# An antibody Fv against an acidic helical surface

The site on this acyl carrier protein from Collimonas posed a problem of mixed chemistry: carboxylates crowded around exposed leucine, isoleucine, methionine and tryptophan side chains. A binder had to cover the nonpolar groups while compensating nearby charges for the water they lost. All structures and effects described here came from computational prediction, and none was measured.

Target sequence: MSAADTTTIRIRERVLSILADELAHPGEPLDVYVPISALGADSLDAIELTMEVESELKISFSDDEWFAADMTAMQIVERVVAKVNAV

Starting Fv: VH: QVQLVQSGAEVKKPGSSVKVSCKASGGNFNSYIIGWVRQAPGQGLEWVGSVRVARGKTNYARKFQGRVTITADKSSNIAYMELTSLRFEDTAVYYCARGLSESEGPSKRSTLRNFAVWGQGTTVTVSS VL: QSALTQPPSASGSPGQSVTISCTGTYNDIGRYDYVSWYQQHAGKVPKLMIFEVSKRPSGVPDRFSGSKSGNTASLTVSGLQAEDEADYYCSSPGSRVTIRVFGGGTKLTVL

Predicted complex (target, then binder):
Amino acid sequence: MSAADTTTIRIRERVLSILADELAHPGEPLDVYVPISALGADSLDAIELTMEVESELKISFSDDEWFAADMTAMQIVERVVAKVNAV
Amino acid sequence: QVQLVQSGAEVKKPGSSVKVSCKASGGNFNSYIIGWVRQAPGQGLEWVGSVRVARGKTNYARKFQGRVTITADKSSNIAYMELTSLRFEDTAVYYCARGLSESEGPSKRSTLRNFAVWGQGTTVTVSS
Amino acid sequence: QSALTQPPSASGSPGQSVTISCTGTYNDIGRYDYVSWYQQHAGKVPKLMIFEVSKRPSGVPDRFSGSKSGNTASLTVSGLQAEDEADYYCSSPGSRVTIRVFGGGTKLTVL
Repeated sequence: MSAADTTTIRIRERVLSILADELAHPGEPLDVYVPISALGADSLDAIELTMEVESELKISFSDDEWFAADMTAMQIVERVVAKVNAV
Repeated sequence: QVQLVQSGAEVKKPGSSVKVSCKASGGNFNSYIIGWVRQAPGQGLEWVGSVRVARGKTNYARKFQGRVTITADKSSNIAYMELTSLRFEDTAVYYCARGLSESEGPSKRSTLRNFAVWGQGTTVTVSS
Repeated sequence: QSALTQPPSASGSPGQSVTISCTGTYNDIGRYDYVSWYQQHAGKVPKLMIFEVSKRPSGVPDRFSGSKSGNTASLTVSGLQAEDEADYYCSSPGSRVTIRVFGGGTKLTVL
């Protein structure tokens, strides 16, 4: 397993932890395959999740990269990994 | 022009409850996050909590968890803060506030991270 | 949540510069770049002077500036004027971006 693969796994885990803290029901795993709107998130939740991820990872998303309520947790993770790898 | 107008002063006994109102005029109330900040006499600002008007979702300071309820009535454009089991140390001016609007700040982030517009404050006095 | 620590008072003469510090932890000021500063004249409501560490709302003069290093944010007021005499409060997200904490406040006196 390469250093890049280990970094990607750690980023995925950190992002999923943030999403689970905000979106998961107590005692249940986060469903990563449905839009976060199906988990009760609205557009302001998506903005707040974007801000939390930016702070956790010390990165900055442009306005067109912000998370949206119609994204799944998996799509959010992919966007974050892509952002970190582009830096 | 957005204004936040709060209900009048209250005098309460220990152990009772108080409910303060905050009426918003102008702007889009459903898009707001309304925060509540208190200031005891001669003391500093202390965050109590907030409500996201559109979905009624709340966040509370740990100190107030279990005693505070913050709500919003979209039909009347009024947010409320109710504090129960009042103590002498709850004597304070209670402010409602909201962040910068899209026209006032450089990005959507700016609307969520600060208190740009303040109500006039509501004095709550807890005395026996 | 930890309180943010500010000096209880600061002073300067007209035309001078004064810097007010705001010290937190890695869980608030260290973690987030969303420090705000509020000015409160006696008997008045607070006014937002600085947001996002160093940005000024429209209408706030550029002699008010903000910065941050590590767990400490700073407000600098240059070219002091009599009307700058007020209480100043810092604020940051706490354990989450949705949670807020304030500093204890600094009374600025213009001599």

Numbering runs sequentially along each chain. Binder residues are marked heavy or light; all others belong to the target. Each mutant was compared with its parent, the best design up to that point.

## Heavy K108T with light G30E and V97R

In this triple mutant, predicted recognition of the target was far poorer than in the parent. Heavy K108 had rested against I47 and W66, the light G30 backbone had hydrogen-bonded to K58, and light V97 had covered E48 and M51. The mutant could not be placed reliably, and no single change could be blamed.

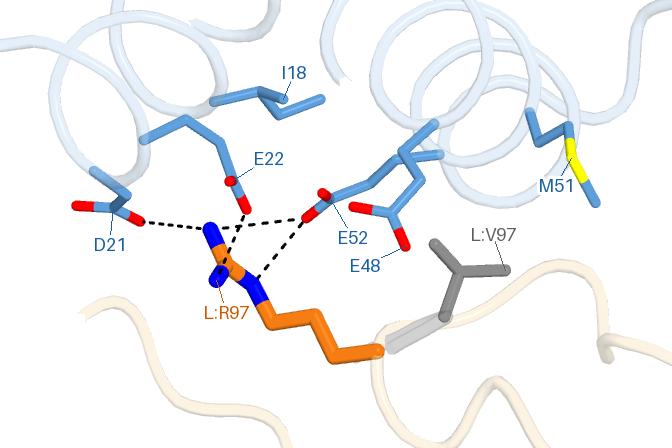
Light V97R near target E48, M51 and E52, with the old side chain gray, the new one orange and target residues blue. These views use one predicted model apiece and draw its polar contacts as dashes; the text follows the consensus of the predictions, so the two can differ.

## Light Y32F

The computed outcome of light Y32F for engagement of the target was a loss. The tyrosine had lain against E52 and S55, hydrogen-bonding to E52. Phenylalanine gave no dependable pose, which suggested that the missing hydroxyl helped anchor the ring beside the carboxylate.

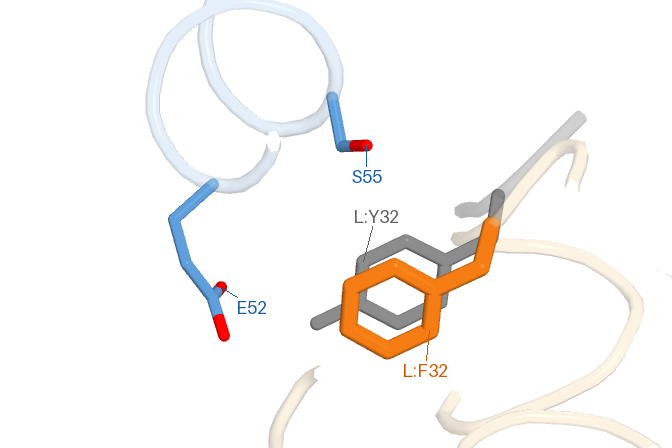
Light Y32F beside target E52 and S55.

## Heavy I33L

No effect on affinity was expected from heavy I33L. Isoleucine in CDR-H1 had only grazed E48, and leucine made no lasting contact, so little seemed to be at stake. The parent was kept.

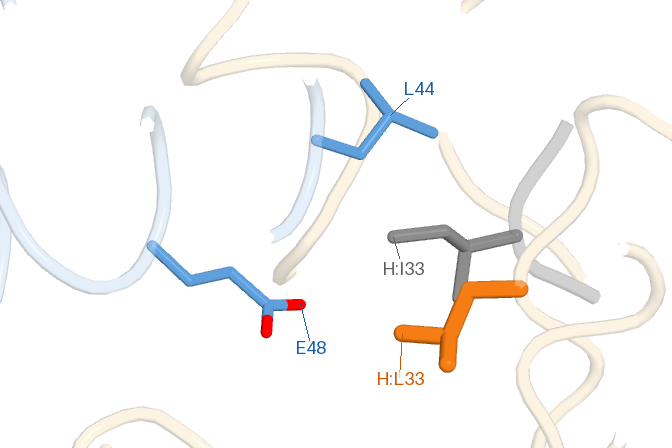
Heavy I33L with target L44 and E48.

## Heavy R52F

The heavy R52F mutant showed reduced binding in the prediction. This CDR-H2 arginine had formed salt bridges with D42, D45 and E48 while leaning on L44. With phenylalanine the pose was uncertain; a bulky nonpolar ring was probably a poor neighbour for clustered carboxylates.

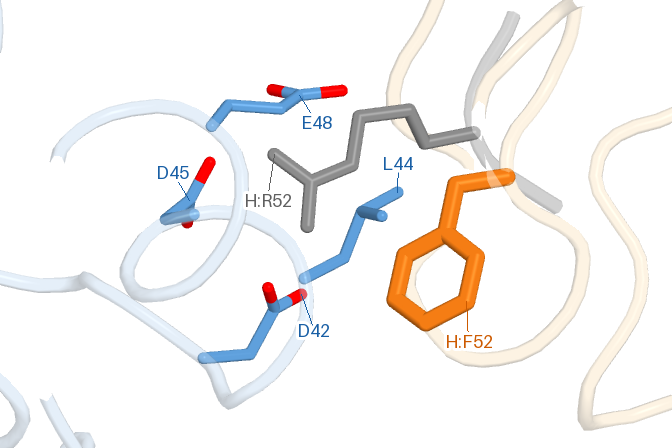
Heavy R52F among target D42, L44, D45 and E48.

## Heavy R113T

With heavy R113T, modelled recognition improved, and this mutant became the parent. The CDR-H3 arginine had packed against M51 without forming a salt bridge, whereas threonine scarcely reached it. Light R31 gained packing on E56 and light V97 on E52, although heavy L112 left I47. Removing a long, charged side chain from beside the methionine may have let the light chain settle closer.

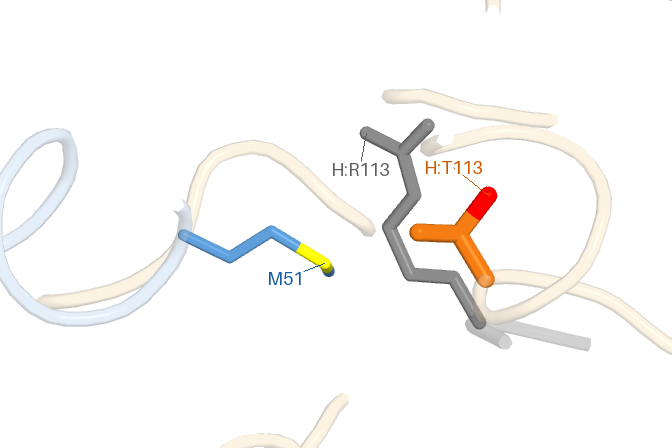
Heavy R113T next to target M51.

## Heavy R52S with light R96H and V97I

Together these changes left predicted engagement about the same, and they were not kept. Heavy S52 gave up the salt bridges to D45 and E48, but heavy K57 picked up E48, perhaps compensating. Light H96 held E22 through a hydrogen bond in place of a salt bridge. Light I97 preserved the packing on E48 and M51 and the backbone hydrogen bond to E52.

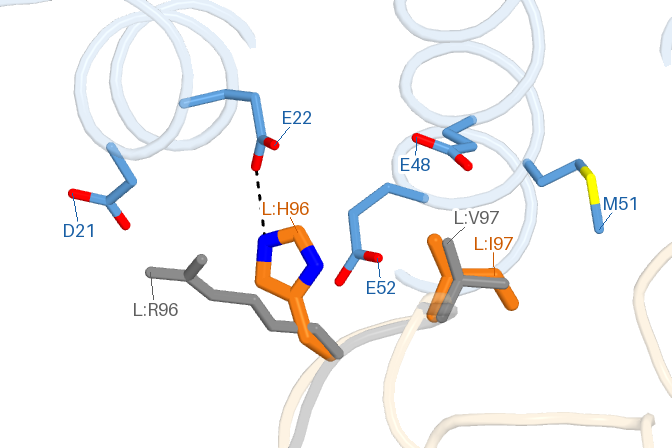
Light V97I and R96H with target D21, E22, E48, M51 and E52.

## Light R96V

The expected effect of light R96V on affinity was detrimental. The CDR-L3 arginine had paired with E22, while valine merely brushed E52. Since histidine had been tolerated in combination, the position appeared to need a polar partner for E22, though not necessarily a full charge.

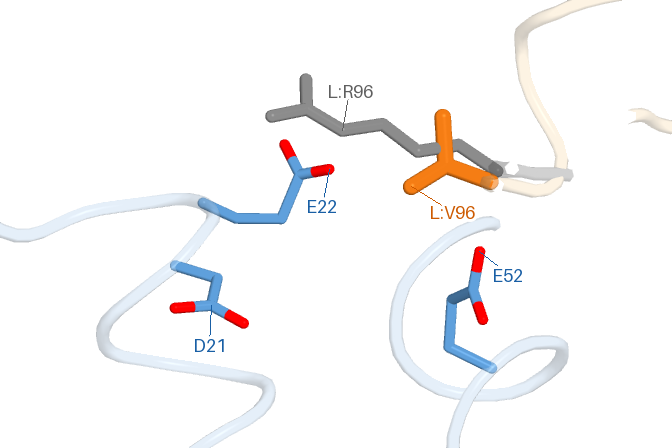
Light R96V with target D21, E22 and E52.

## Heavy R109S with light Y32H and V97I

This mutant was predicted to bind less well than the parent. Heavy S109 still touched M51 and W66 but lost the arginine's salt bridge to E54 and hydrogen bond to the F61 backbone. Light H32 bonded to S55 instead of E52, and light I97 no longer packed on E48. Either lost carboxylate bond could have mattered, but the effects were inseparable.

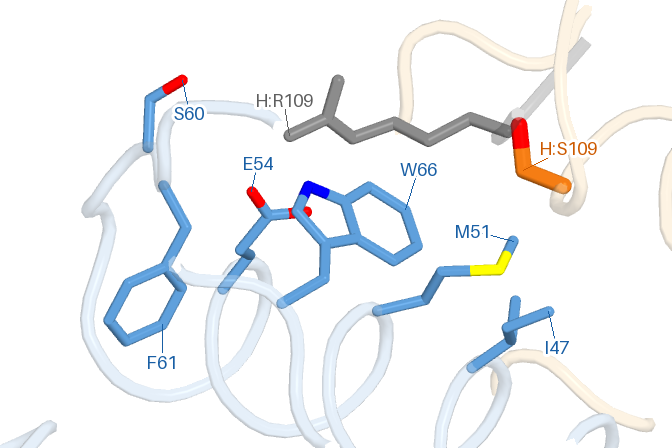
Heavy R109S with target M51, E54, F61 and W66.

## Light V97P

In the light V97P mutant, computed recognition was poorer. Proline still packed on M51 and E52 but lost both the contact with E48 and the backbone hydrogen bond to E52. Because proline has no amide hydrogen to donate, the main chain was a likely part of the explanation.

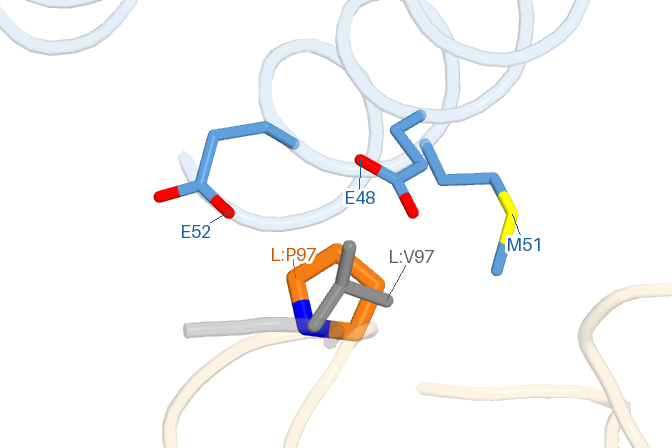
Light V97P against target E48, M51 and E52.

## Heavy R109F

The predicted outcome of heavy R109F was a large loss. Phenylalanine packed on I47 and W66 but could not replace the bonds to E54 and the F61 backbone. The pose shifted, separating heavy L112 from M51 and light G30 from K58. Arginine had probably fixed the register by combining a nonpolar stem with a charged tip.

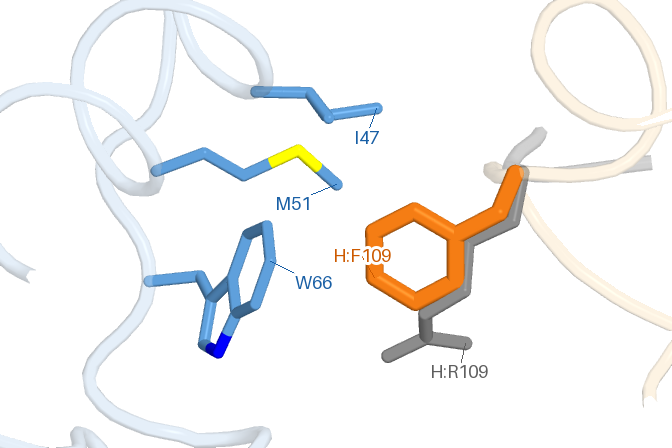
Heavy R109F with target I47, M51 and W66, the old binder laid onto the new pose.

## Heavy K108R with light G94E and T98S

The modelled effect on affinity was beneficial, and all three changes were carried forward. Heavy R108 retained the lysine's packing on I47 and W66 and added a hydrogen bond to S43. Light S98 bonded to E48, including through a backbone hydrogen bond, where threonine had only packed. Light position 94 made no steady contact before or after. The new bonds offered a plausible explanation, although no change was tested alone.

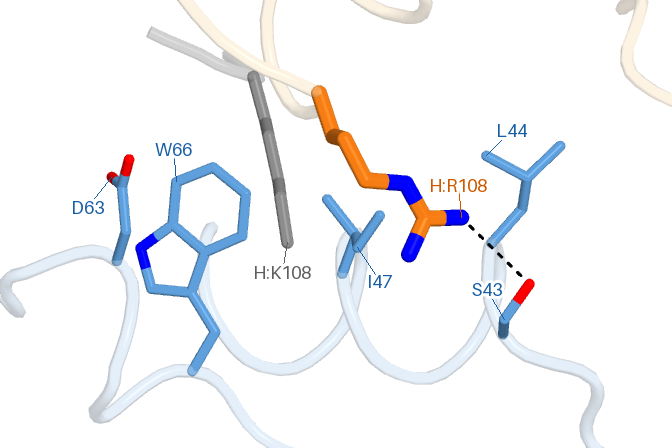
Heavy K108R with target S43, I47 and W66.

## Heavy S31V and R52N with light R31Q

This mutant showed essentially unchanged predicted binding and was set aside. Heavy N52 traded salt bridges with D45 and E48 for a hydrogen bond to D42. Light Q31 lost those with E52 and E56 but packed on S55 and kept the backbone bond to K58. Heavy position 31 stayed marginal to L44. These exposed ion pairs may have gained little over solvation by water.

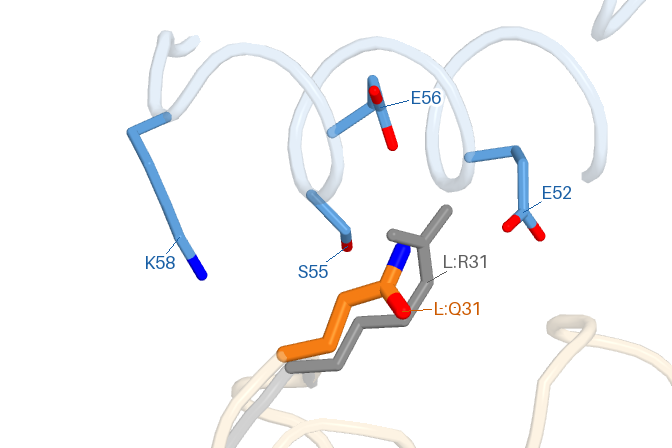
Light R31Q with target E52, S55, E56 and K58.

## Heavy T111L

With heavy T111L, predicted recognition improved, and the change was adopted. Leucine, like threonine, only skimmed L44, but neighbouring heavy L112 now packed against that residue. The benefit may therefore have been indirect, arising from how CDR-H3 sat on the nonpolar patch.

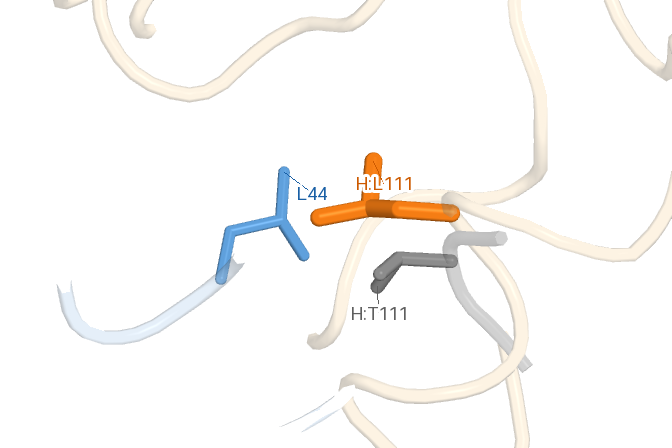
Heavy T111L near target L44.

## Heavy S31T with light S95N and R100K

These conservative changes made no appreciable difference to computed engagement, so the parent stood. Heavy position 31 remained at the fringe of L44, light 95 at the fringe of E52, and light 100 without steady contact. Gains and losses elsewhere apparently balanced.

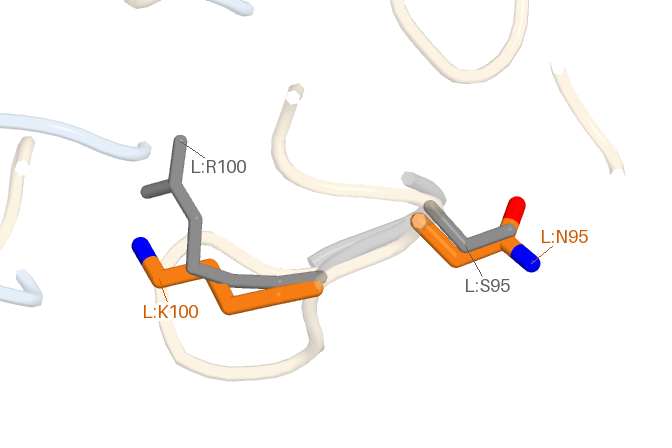
Light S95N and R100K, with no target residue close enough to draw.

## Heavy N114G

The expected effect of heavy N114G on affinity was strongly detrimental. Neither residue contacted the target steadily, so direct contacts did not explain it. Heavy R108 lost its bond to S43 and heavy L112 its packing on L44, hinting that glycine had loosened CDR-H3.

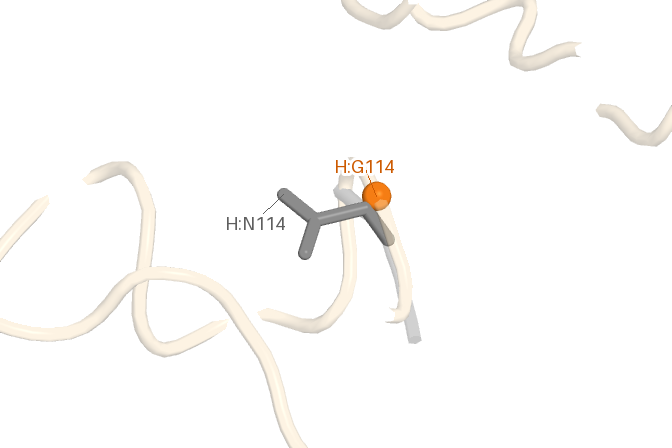
Heavy N114G, with no target residue close enough to draw.

## The resulting design

The best design carried heavy K108R, T111L and R113T with light G94E and T98S. It was predicted to bind far better than the starting Fv, and its interface was modelled with confidence.

Final Fv: VH: QVQLVQSGAEVKKPGSSVKVSCKASGGNFNSYIIGWVRQAPGQGLEWVGSVRVARGKTNYARKFQGRVTITADKSSNIAYMELTSLRFEDTAVYYCARGLSESEGPSRRSLLTNFAVWGQGTTVTVSS VL: QSALTQPPSASGSPGQSVTISCTGTYNDIGRYDYVSWYQQHAGKVPKLMIFEVSKRPSGVPDRFSGSKSGNTASLTVSGLQAEDEADYYCSSPESRVSIRVFGGGTKLTVL

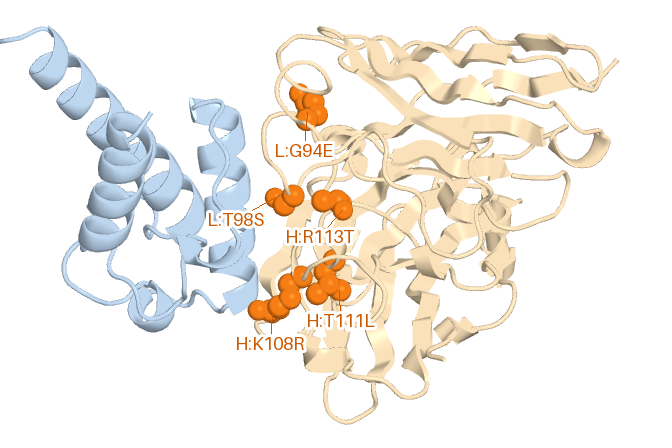
The final complex, with the target pale blue, the binder pale orange and side chains that differ from the start as orange spheres.

## What this target wanted from a binder

The predictions favored nonpolar cover for L44, I47, M51 and W66, bordered by well-placed hydrogen-bond donors. Heavy R109 supplied both, lying across M51 and W66 to reach E54, while heavy R108 spanned I47 and S43 and heavy L112 covered L44 and M51. Beside them, leucine was preferred at heavy 111 and threonine over arginine at heavy 113.

On the light chain, the models favored tyrosine at 32 for E52, a polar partner at 96 for E22, and a branched aliphatic residue with a free backbone amide at 97. Serine at 98 served E48, though its own contribution was not isolated.

Not every charge appeared essential: neutral polar residues were tolerated at heavy 52 and light 31, at least in combination. What the predictions disfavored was replacing a carboxylate's partner with a purely nonpolar group, as at heavy 52 and 109 or light 32 and 96. They also argued against proline at light 97 and glycine at heavy 114, a position that mattered without steadily touching the target.